# Side-chain replacements in an antibody Fv against a helix-turn-helix protein

The target is a helix-turn-helix domain-containing protein, or one domain of it. Its site is largely helical, with adjoining loops and a strand residue, and mixes charged side chains with hydrophobic patches.

Target sequence: MDKERLEIPVWEKMNLTVEEAAAYSNIGIRTLQDKLREPGCPFVIKIGNRKLVKRKAFEKYIEQNIRL

Starting Fv: VH: EVQLLESGGGLVQPGGSLRLSCAASGFTSDEIYMSWVRQAPGKGLEWVSSIDLDLDLAYYADSVKGRFTISRDNSKNTLYLQMNSLRAEDTAVYYCARDFYEEEDPTEVMVVWGQGTTVTVSS VL: QAVLTQPASLSASPGASASLTCTLRSGINVFFQTVYWYQQKPGSPPQYLLRYYSFSPKQQGSGVPSRFSGSKDASANAGILLISGLQSEDEADYYCMIDHGIEDVFGGGTKLTVL

Folding the sequences together gives this model.
């Protein structure tokens, strides 16, 4: 099954692994893990035992939290 | 109280191998990261490798990728660094470090460092 | 350009303040980075001081004197370690570190001299 996975570019994925989100955003893994632990994190999704990052929500959260 | 003690350093020829150990006492299960950081004589700190305990994944600096392997035992009380194909530029004091959540504020971390073990790679 | 740049040395008088900078290279925005600070005295391992992401009333790690504090200077793209009321025991090397992608990256360190 792994050998037949579709390869979707990170910027086209709906959900990212924590590693993918860190690479995509230049935010470090440690910082991202802290944010995913925060209560009410708007971009975390849990599927089974895994944490994923909702790409669109993550992008929106970063843009909304840039100091204006 | 968590305390860390590294061992396994020594003198080795280029191309040789060493296995470093980092034993913890006072260990808790709330560790976030386990890391190796090295410091060449007269130089600054350089990150070598880490294990992210939540993701159960290991990461390596480009300078050691493919030559070094970080691991831990099943009890999670001992961290290892297997170093193969050693080079002169790997000569350094090797520190282990572990991140823990603070008891009074679990959103904050504490980082504990070991005393270091010396690796010398020389012909 | 190095990922993190720290001045090699800094001197300040006892009782004064020292502001140690950790400048991130272009393309890495300090706003999104957690900046870790470590102190190292000669012959000793590094010791953790604090980390800073955003303002918090509790900046220092347990056991770290309140005269140590962290901040960021967005216009300089830098993390800042402020040491107020300098004491002779504050003479040490100071390293910053950030997590960047899957890596941890250290600055080159600043030697602080208290005279």
């Amino acid at each position: 099954m792994d050998k037949e996975r579709l390869e979707i570019p990170v910027w086209e994925k709906m959900n990212l692994t924590v590693e993918e989100a860190a690479a995509y955003s230049n935010i470090g893994i440690r910082t991202l893990q802290d944010k995913l632990r925060e209560p009410g994190c708007p971009f975390v999704i849990k599927i089974g035992n895994r944490k994923l990052v909702k790409r669109k929500a993550f992008e929106k959260y970063i843009e909304q939290n840039i100091r204006l | 109280e968590v305390q860390l003690l590294e061992s396994g350093g020594g003198l080795v020829q280029p191309g040789g191998s060493l296995r470093l150990s980092c034993a913890a006492s006072g260990f808790t299960s709330d560790e976030i990261y386990m890391s190796w950081v090295r410091q060449a004589p007269g130089k600054g700190l350089e990150w070598v490798s880490s294990i992210d305990l939540d993701l159960d994944l290991a990461y390596y600096a480009d300078s050691v990728k493919g030559r070094f392997t970080i691991s831990r035992d099943n009890s999670k009380n001992t961290l290892y660094l297997q170093m193969n194909s050693l080079r002169a530029e790997d000569t350094a004091v090797y520190y282990c470090a572990r991140d823990f959540y603070e008891e009074e504020d679990p959103t904050e971390v504490m980082v504990v460092w070991g005393q270091g073990t010396t690796v010398t790679v020389s012909s | 350009q190095a990922v993190l740049t720290q001045p090699a040395s800094l001197s300040a008088s006892p009782g004064a303040s020292a502001s140690l900078t950790c400048t991130l290279r272009s393309g890495i925005n300090v706003f999104f980075q957690t900046v870790y600070w470590y102190q190292q005295k000669p012959g000793s391992p590094p010791q953790y001081l604090l980390r800073y992401y955003s303002f918090s009333p509790k900046q220092q790690g347990s056991g770290v004197p309140s005269r140590f504090s962290g901040s960021k200077d967005a216009s300089a793209n830098a993390g800042i370690l402020l040491i107020s009321g300098l004491q002779s025991e504050d003479e040490a090397d100071y390293y910053c570190m950030i997590d960047h992608g899957i890596e941890d990256v250290f600055g080159g360190g600043t030697k602080l001299t208290v005279l």

Computation, not measurement, supplies every structure and every verdict on whether binding rises, falls or holds. Binder residues are marked HC (heavy chain) or LC (light chain), unmarked residues belong to the target, and numbering is sequential along each chain. Each design is compared with its parent, the best design so far.

## HC Asp54Glu and HC Leu57Ser

In the starting Fv, HC Asp54 hydrogen-bonds to Gln33 and forms a salt bridge with Lys51, while HC Leu57 rests against Glu19. With both replaced, the predicted hold on the target is tighter, and this design becomes the parent.

HC Glu54 keeps the Gln33 bond but pairs with Arg37, and HC Ser57 hydrogen-bonds to Glu19. A hydroxyl plausibly suits that carboxylate better than leucine does, although neither replacement is tested alone.

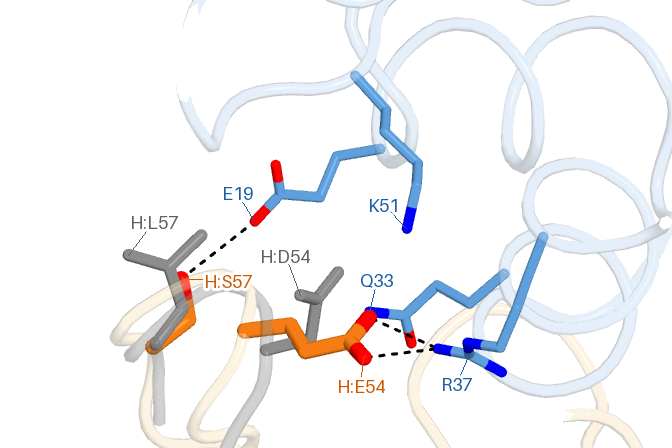
HC Asp54Glu and HC Leu57Ser, old side chains gray and new ones orange, with target Glu19, Gln33, Arg37 and Lys51 in blue. In every panel, a dashed line is a polar contact in that particular model; the text goes by what most predictions agree on, which may be fewer bonds.

## HC Tyr101Asp and LC Tyr36Ile

HC Tyr101 lies against Arg37 and hydrogen-bonds to it, whereas LC Tyr36 only grazes Arg30. In the computational screen, the pair is predicted to weaken binding greatly, and the parent stands.

No reliable bound arrangement emerges, so contacts cannot explain the loss. The tyrosine rings may give the arginines support that smaller side chains cannot.

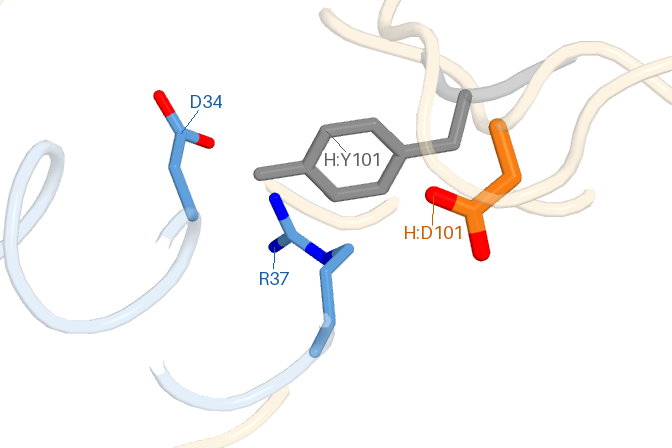
HC Tyr101Asp with target Asp34 and Arg37.

## LC Thr34Leu and LC Asp99Asn

LC Thr34 and LC Asp99 both hydrogen-bond to Thr31. The aspartate also touches Gly28 and Arg30 and bonds to the backbone of Arg30 and Thr31. Assuming the binder acquires both replacements, the complex is expected to be less stable, so neither is kept.

LC Leu34 contacts Thr31 and Asp34, and LC Asn99 bonds to the backbone of Ile29 and Arg30. Both positions lose their bonds to Thr31, a likely cost, and heavy-chain contacts with Glu19 also disappear.

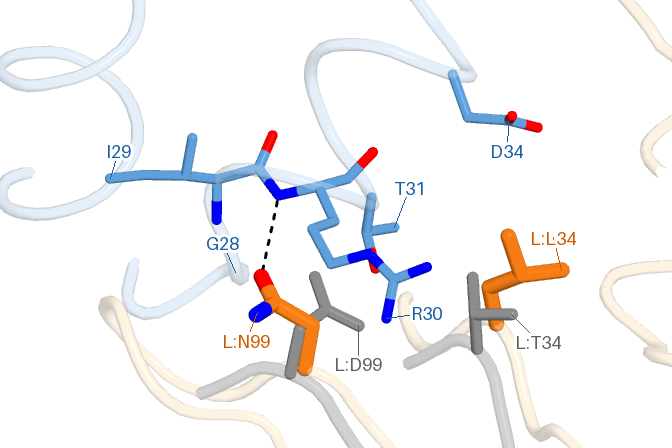
LC Asp99Asn and LC Thr34Leu with target Gly28, Ile29, Arg30, Thr31 and Asp34.

## LC Phe32Tyr and LC Tyr53Gln

LC Phe32 occupies a mostly hydrophobic patch formed by Ile27, Tyr61, Ile62, Asn65 and Ile66, and LC Tyr53 leans on Thr31 and Lys35. For binding to the target, these replacements are predicted to be detrimental, and the parent is retained.

LC Tyr32 keeps only Ile27 and Ile62, while LC Gln53 scarcely reaches Thr31 and Asp34. Thinner packing at either position could account for the decline.

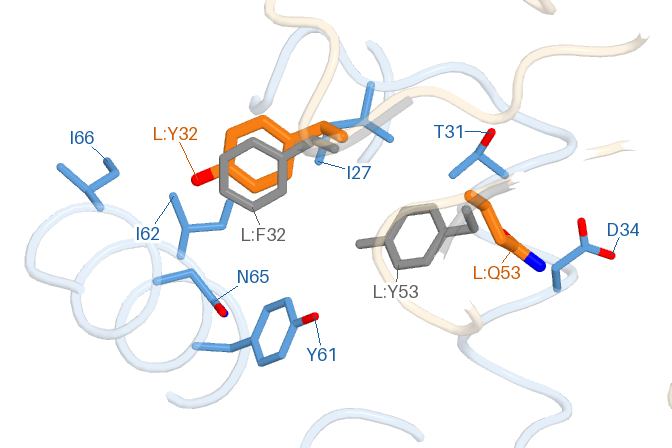
LC Phe32Tyr and LC Tyr53Gln with target Ile27, Thr31, Asp34, Tyr61, Ile62, Asn65 and Ile66.

## LC Phe32Leu and LC Tyr36Ala

LC Phe32 covers the patch around Ile27 and Ile62, and LC Tyr36 sits at the edge of Arg30. In essence, replacing both pushes predicted binding sharply downward, and the design is set aside.

The complex is too uncertain for contacts to be assigned. Both designs that remove LC Tyr36 fare badly, hinting at a structural role for its ring, but each carries a second replacement.

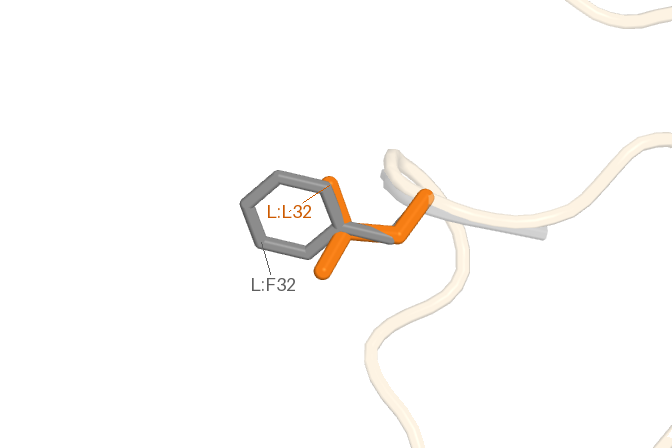
LC Phe32Leu, with the old binder overlaid on the new pose and no target residue near enough to draw.

## HC Tyr33Ser and LC Thr34Lys

HC Tyr33 flanks Arg30, and LC Thr34 hydrogen-bonds to Thr31. The model indicates severely impaired binding for this pair, leaving the parent in place.

The Fv cannot be placed on the target with confidence. Losing a ring beside Arg30 could be responsible, as could crowding a long, positive side chain against Thr31.

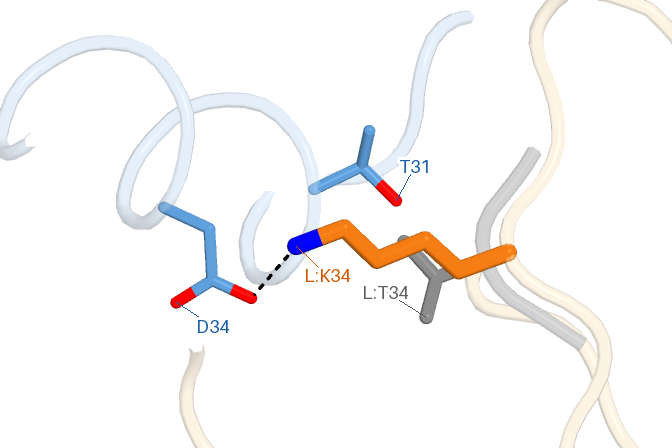
LC Thr34Lys with target Thr31 and Asp34.

## HC Leu55Pro and HC Pro106Tyr

HC Leu55 touches Val18, Glu19 and Gln33, while HC Pro106 has no consistent target contact in the parent. After both replacements, the computed hold is neither appreciably tighter nor looser, and the parent stays.

HC Pro55 only brushes Gln33, and hydrogen bonds from HC Glu54 and HC Tyr59 are lost. However, HC Tyr106 meets Arg37, and other residues gain packing against Ile29 and Arg30, so gains may offset losses.

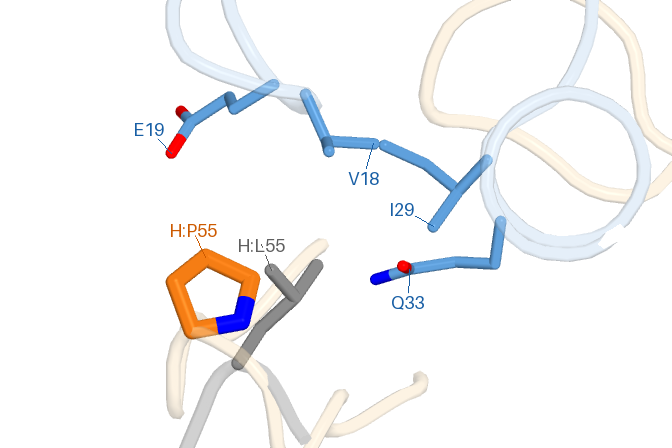
HC Leu55Pro with target Val18, Glu19, Ile29 and Gln33.

## LC Phe32Tyr and LC Ile102Phe

LC Phe32 fills the Ile27 patch, and LC Ile102 touches Ile29 alone. The screen predicts that replacing them leaves binding about unchanged, and the pair is not adopted.

LC Tyr32 bonds to the Ile62 backbone but gives up Tyr61, Asn65 and Ile66. LC Phe102 extends across Glu19, Ala22, Ala23 and Ile29. Broader packing on one patch may compensate for narrower packing on the other.

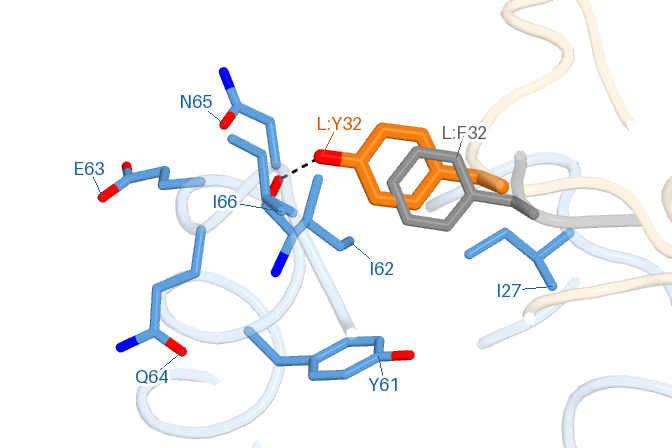
LC Phe32Tyr with target Ile27, Tyr61, Ile62, Glu63, Gln64, Asn65 and Ile66.

## HC Glu54Asp and LC Ile102Phe

HC Glu54 engages Gln33 and Arg37, and LC Ile102 rests on Ile29. If the binder takes both replacements, the complex is expected to be more stable. This design becomes the parent, with HC Ser57 retained.

HC Asp54 keeps the Gln33 bond and returns to Lys51, while LC Phe102 again adds Glu19, Ala22 and Ala23. Arg30 gains a hydrogen bond from HC Ser35 and packing from LC Tyr36. The small alanines plausibly leave room for a ring to lie against the helix, although the aspartate may share the credit.

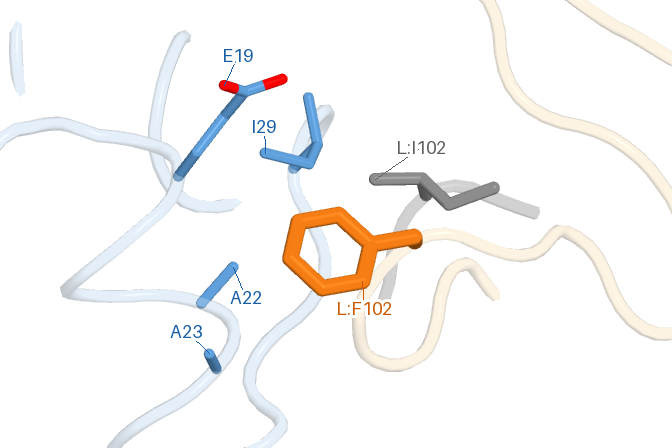
LC Ile102Phe with target Glu19, Ala22, Ala23 and Ile29.

## HC Leu55Phe

In the new parent, HC Leu55 nestles against Val18, Glu19 and Ile29. For predicted binding, phenylalanine here is strongly detrimental, so leucine is kept.

HC Phe55 retains only Val18. Since proline makes little contact here yet is tolerated alongside HC Pro106Tyr, excess bulk is a likelier cause than lost packing alone.

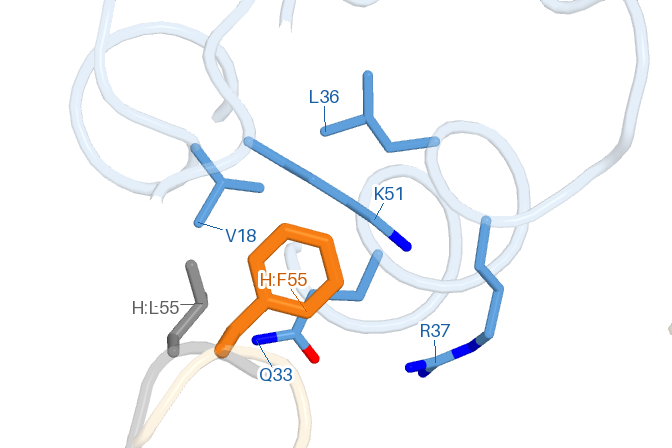
HC Leu55Phe, with the old binder overlaid on the new pose, beside target Val18, Gln33, Leu36, Arg37 and Lys51.

## HC Tyr59Arg and LC Phe32Leu

HC Tyr59 lies against Glu19 and hydrogen-bonds to it, and LC Phe32 spans the Ile27 patch. Taken together, the replacements drive computed binding steeply downward, and the parent is unchanged.

The model settles on no trustworthy complex, leaving the cause open. Arginine might seem a natural partner for Glu19, but opposite charge need not make up for the shape of a ring.

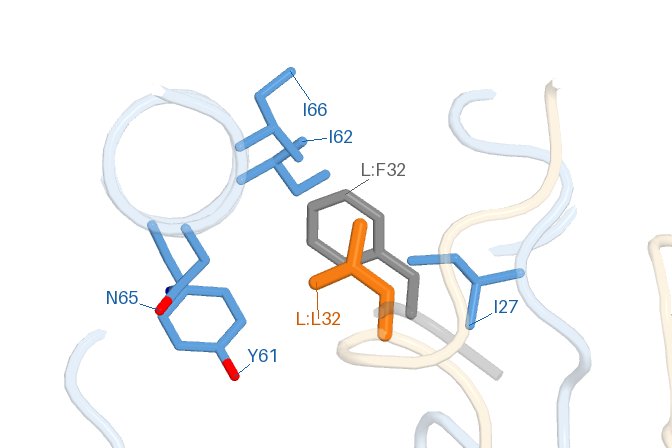
LC Phe32Leu with target Ile27, Tyr61, Ile62, Asn65 and Ile66.

## HC Tyr33Asn and LC His100Asn

HC Tyr33 contacts Ile29 and Arg30, while LC His100 sits against Asn26 and bonds to its backbone. Modelling of the two asparagines points to impaired binding, and neither is carried forward.

HC Asn33 touches only Arg30, and LC Asn100 hydrogen-bonds to Asn26 without the former packing. Arg30 also loses its bond to HC Ser35 and its packing with LC Tyr36 and LC Asp99, suggesting a looser pocket around it.

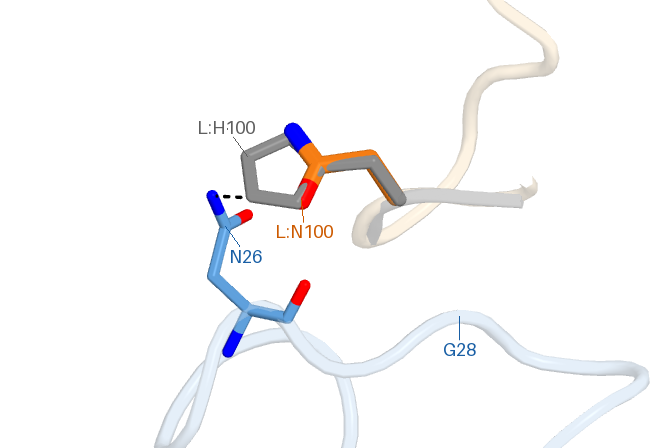
LC His100Asn with target Asn26 and Gly28.

## LC Phe32Leu

LC Phe32 contacts Ile27, Tyr61, Ile62, Asn65 and Ile66. With leucine as the sole replacement, the predicted hold is tighter, and this design becomes the parent.

LC Leu32 keeps all of these but Tyr61. Nearby, LC Asn29 reaches Ile66 and LC Phe31 moves from Asn65 to Arg67. Farther off, HC Asp52 gains Ile29 and HC Tyr101 loses its bond to Arg37. The smaller hydrophobic side chain may let the loop settle more closely. The earlier losses with this leucine therefore probably reflect its partners, LC Tyr36Ala and HC Tyr59Arg, or those combinations.

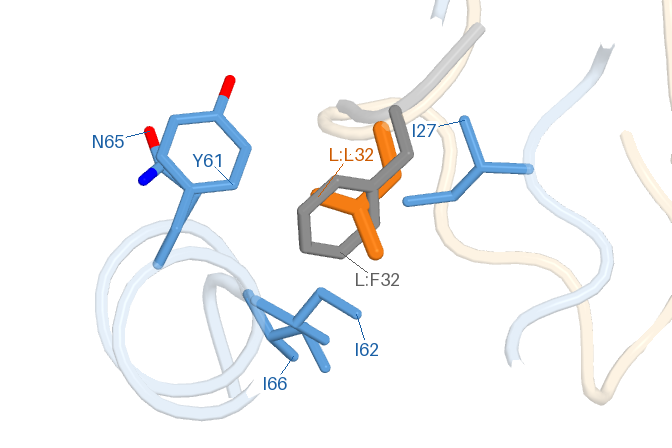
LC Phe32Leu with target Ile27, Tyr61, Ile62, Asn65 and Ile66.

## HC Tyr33Glu and LC Phe102Asp

HC Tyr33 borders Ile29 and Arg30, and LC Phe102 covers Glu19, Ala22, Ala23 and Ile29. In the screen, the two acidic replacements are predicted to weaken binding greatly, so the parent remains.

HC Glu33 forms a salt bridge with Arg30, but LC Asp102 hardly reaches Ile29, and HC Asp52 loses Ile29 and Gln33. The added charge pair and new hydrogen bonds elsewhere apparently cannot repay the lost hydrophobic contact.

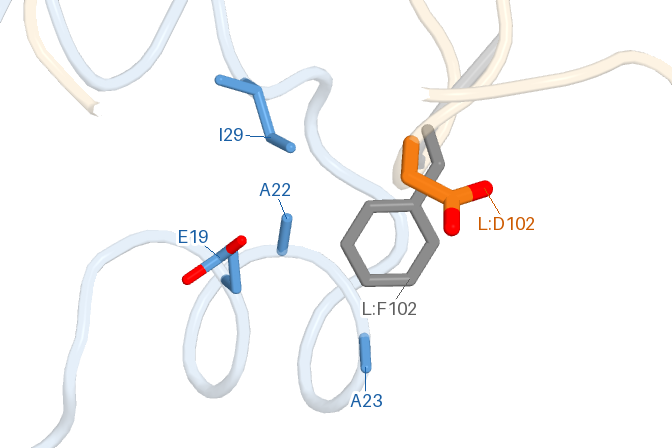
LC Phe102Asp with target Glu19, Ala22, Ala23 and Ile29.

## LC Phe102Asp

Here only LC Phe102, lying across Glu19, Ala22, Ala23 and Ile29, is replaced. Assuming the binder acquires this aspartate, the complex is expected to be far less stable, and phenylalanine stays.

LC Asp102 merely skims Ile29, which also loses HC Tyr33, HC Asp52 and HC Leu55. This replacement alone thus suffices for a large predicted loss, probably because it puts a charge on a nonpolar surface beside the acidic Glu19.

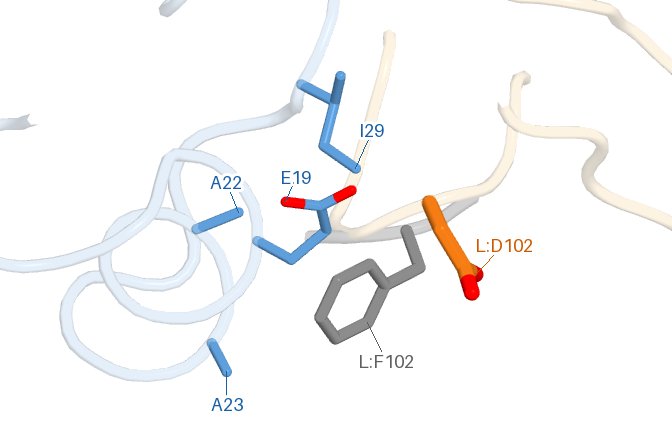
LC Phe102Asp with target Glu19, Ala22, Ala23 and Ile29.

## HC Asp54Glu and LC Leu32Phe

HC Asp54 engages Gln33 and Lys51, and LC Leu32 touches Ile27, Ile62, Asn65 and Ile66. For binding, the pair is computed to be detrimental, and it is not kept.

HC Glu54 pairs with both Arg37 and Lys51 but loses Gln33, while LC Phe32 trades Ile66 for Tyr61. Undoing the favorable leucine could explain the decline by itself, so the glutamate's effect is unresolved.

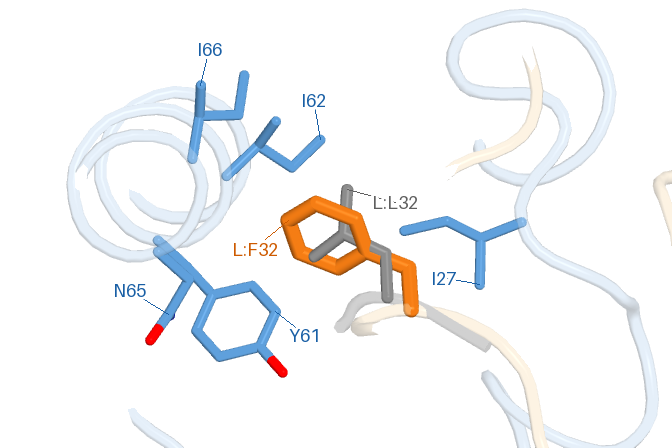
LC Leu32Phe with target Ile27, Tyr61, Ile62, Asn65 and Ile66.

## HC Asp99Asn and LC Leu32Ile

HC Asp99 forms a salt bridge with Arg30, and LC Leu32 sits in the Ile27 patch. Overall, these replacements push predicted binding far downward, and the parent stands.

HC Asn99 makes only marginal contact with Arg30, and LC Ile32 keeps just Ile27 and Ile66. Both replacements look conservative, but one removes a charge and the other moves a branch point, and either may be costly.

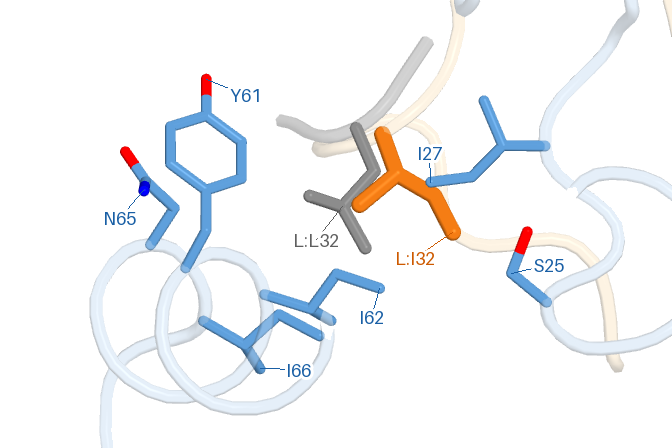
LC Leu32Ile with target Ser25, Ile27, Tyr61, Ile62, Asn65 and Ile66.

## HC Leu57Ser, LC Phe32Leu and LC Ile102Phe together

The best design of the series differs from the starting Fv by these three replacements. It is predicted to bind far better, and its interface is modelled with confidence.

Final Fv: VH: EVQLLESGGGLVQPGGSLRLSCAASGFTSDEIYMSWVRQAPGKGLEWVSSIDLDLDSAYYADSVKGRFTISRDNSKNTLYLQMNSLRAEDTAVYYCARDFYEEEDPTEVMVVWGQGTTVTVSS VL: QAVLTQPASLSASPGASASLTCTLRSGINVFLQTVYWYQQKPGSPPQYLLRYYSFSPKQQGSGVPSRFSGSKDASANAGILLISGLQSEDEADYYCMIDHGFEDVFGGGTKLTVL

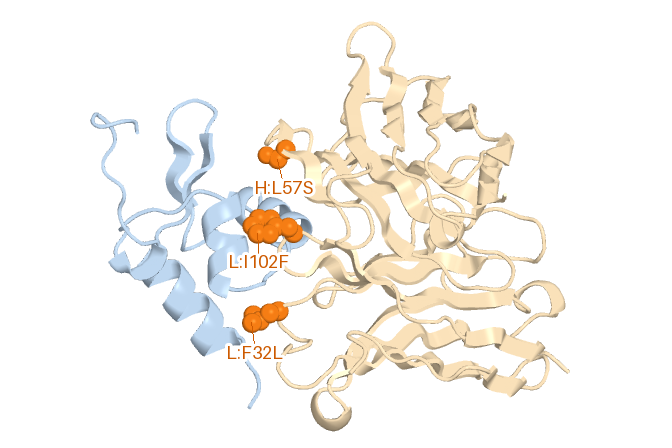
The whole final complex, target pale blue and binder pale orange, with side chains that differ from the start as orange spheres.

## What the target wants from a binder

The predictions favor enclosing Arg30 with both charge and shape: carboxylates at HC 99 and LC 104, tyrosines at HC 33 and LC 36, and a hydrogen bond from HC Ser35. Beside this pocket, LC Asp99 and LC Thr34 bond to Thr31, LC His100 meets Asn26, and tyrosines at LC 53 and HC 101 support Lys35 and Arg37. Hydroxyls at HC 57 and HC 59 suit Glu19, and an acid at HC 54 reaches Gln33 and Lys51. These preferences rest on paired replacements or modelled contacts, so individual contributions remain uncertain.

Single replacements give firmer support at three hydrophobic positions. The predictions favor phenylalanine at LC 102 over Ala22, Ala23 and Ile29, leucine at LC 32 among Ile27, Ile62 and Ile66, and leucine at HC 55 beside Val18. They disfavor an acid at LC 102 and a bulky ring at HC 55 and, more tentatively, neutralizing HC Asp99 or LC Asp99 or trading interface tyrosines for smaller or charged side chains.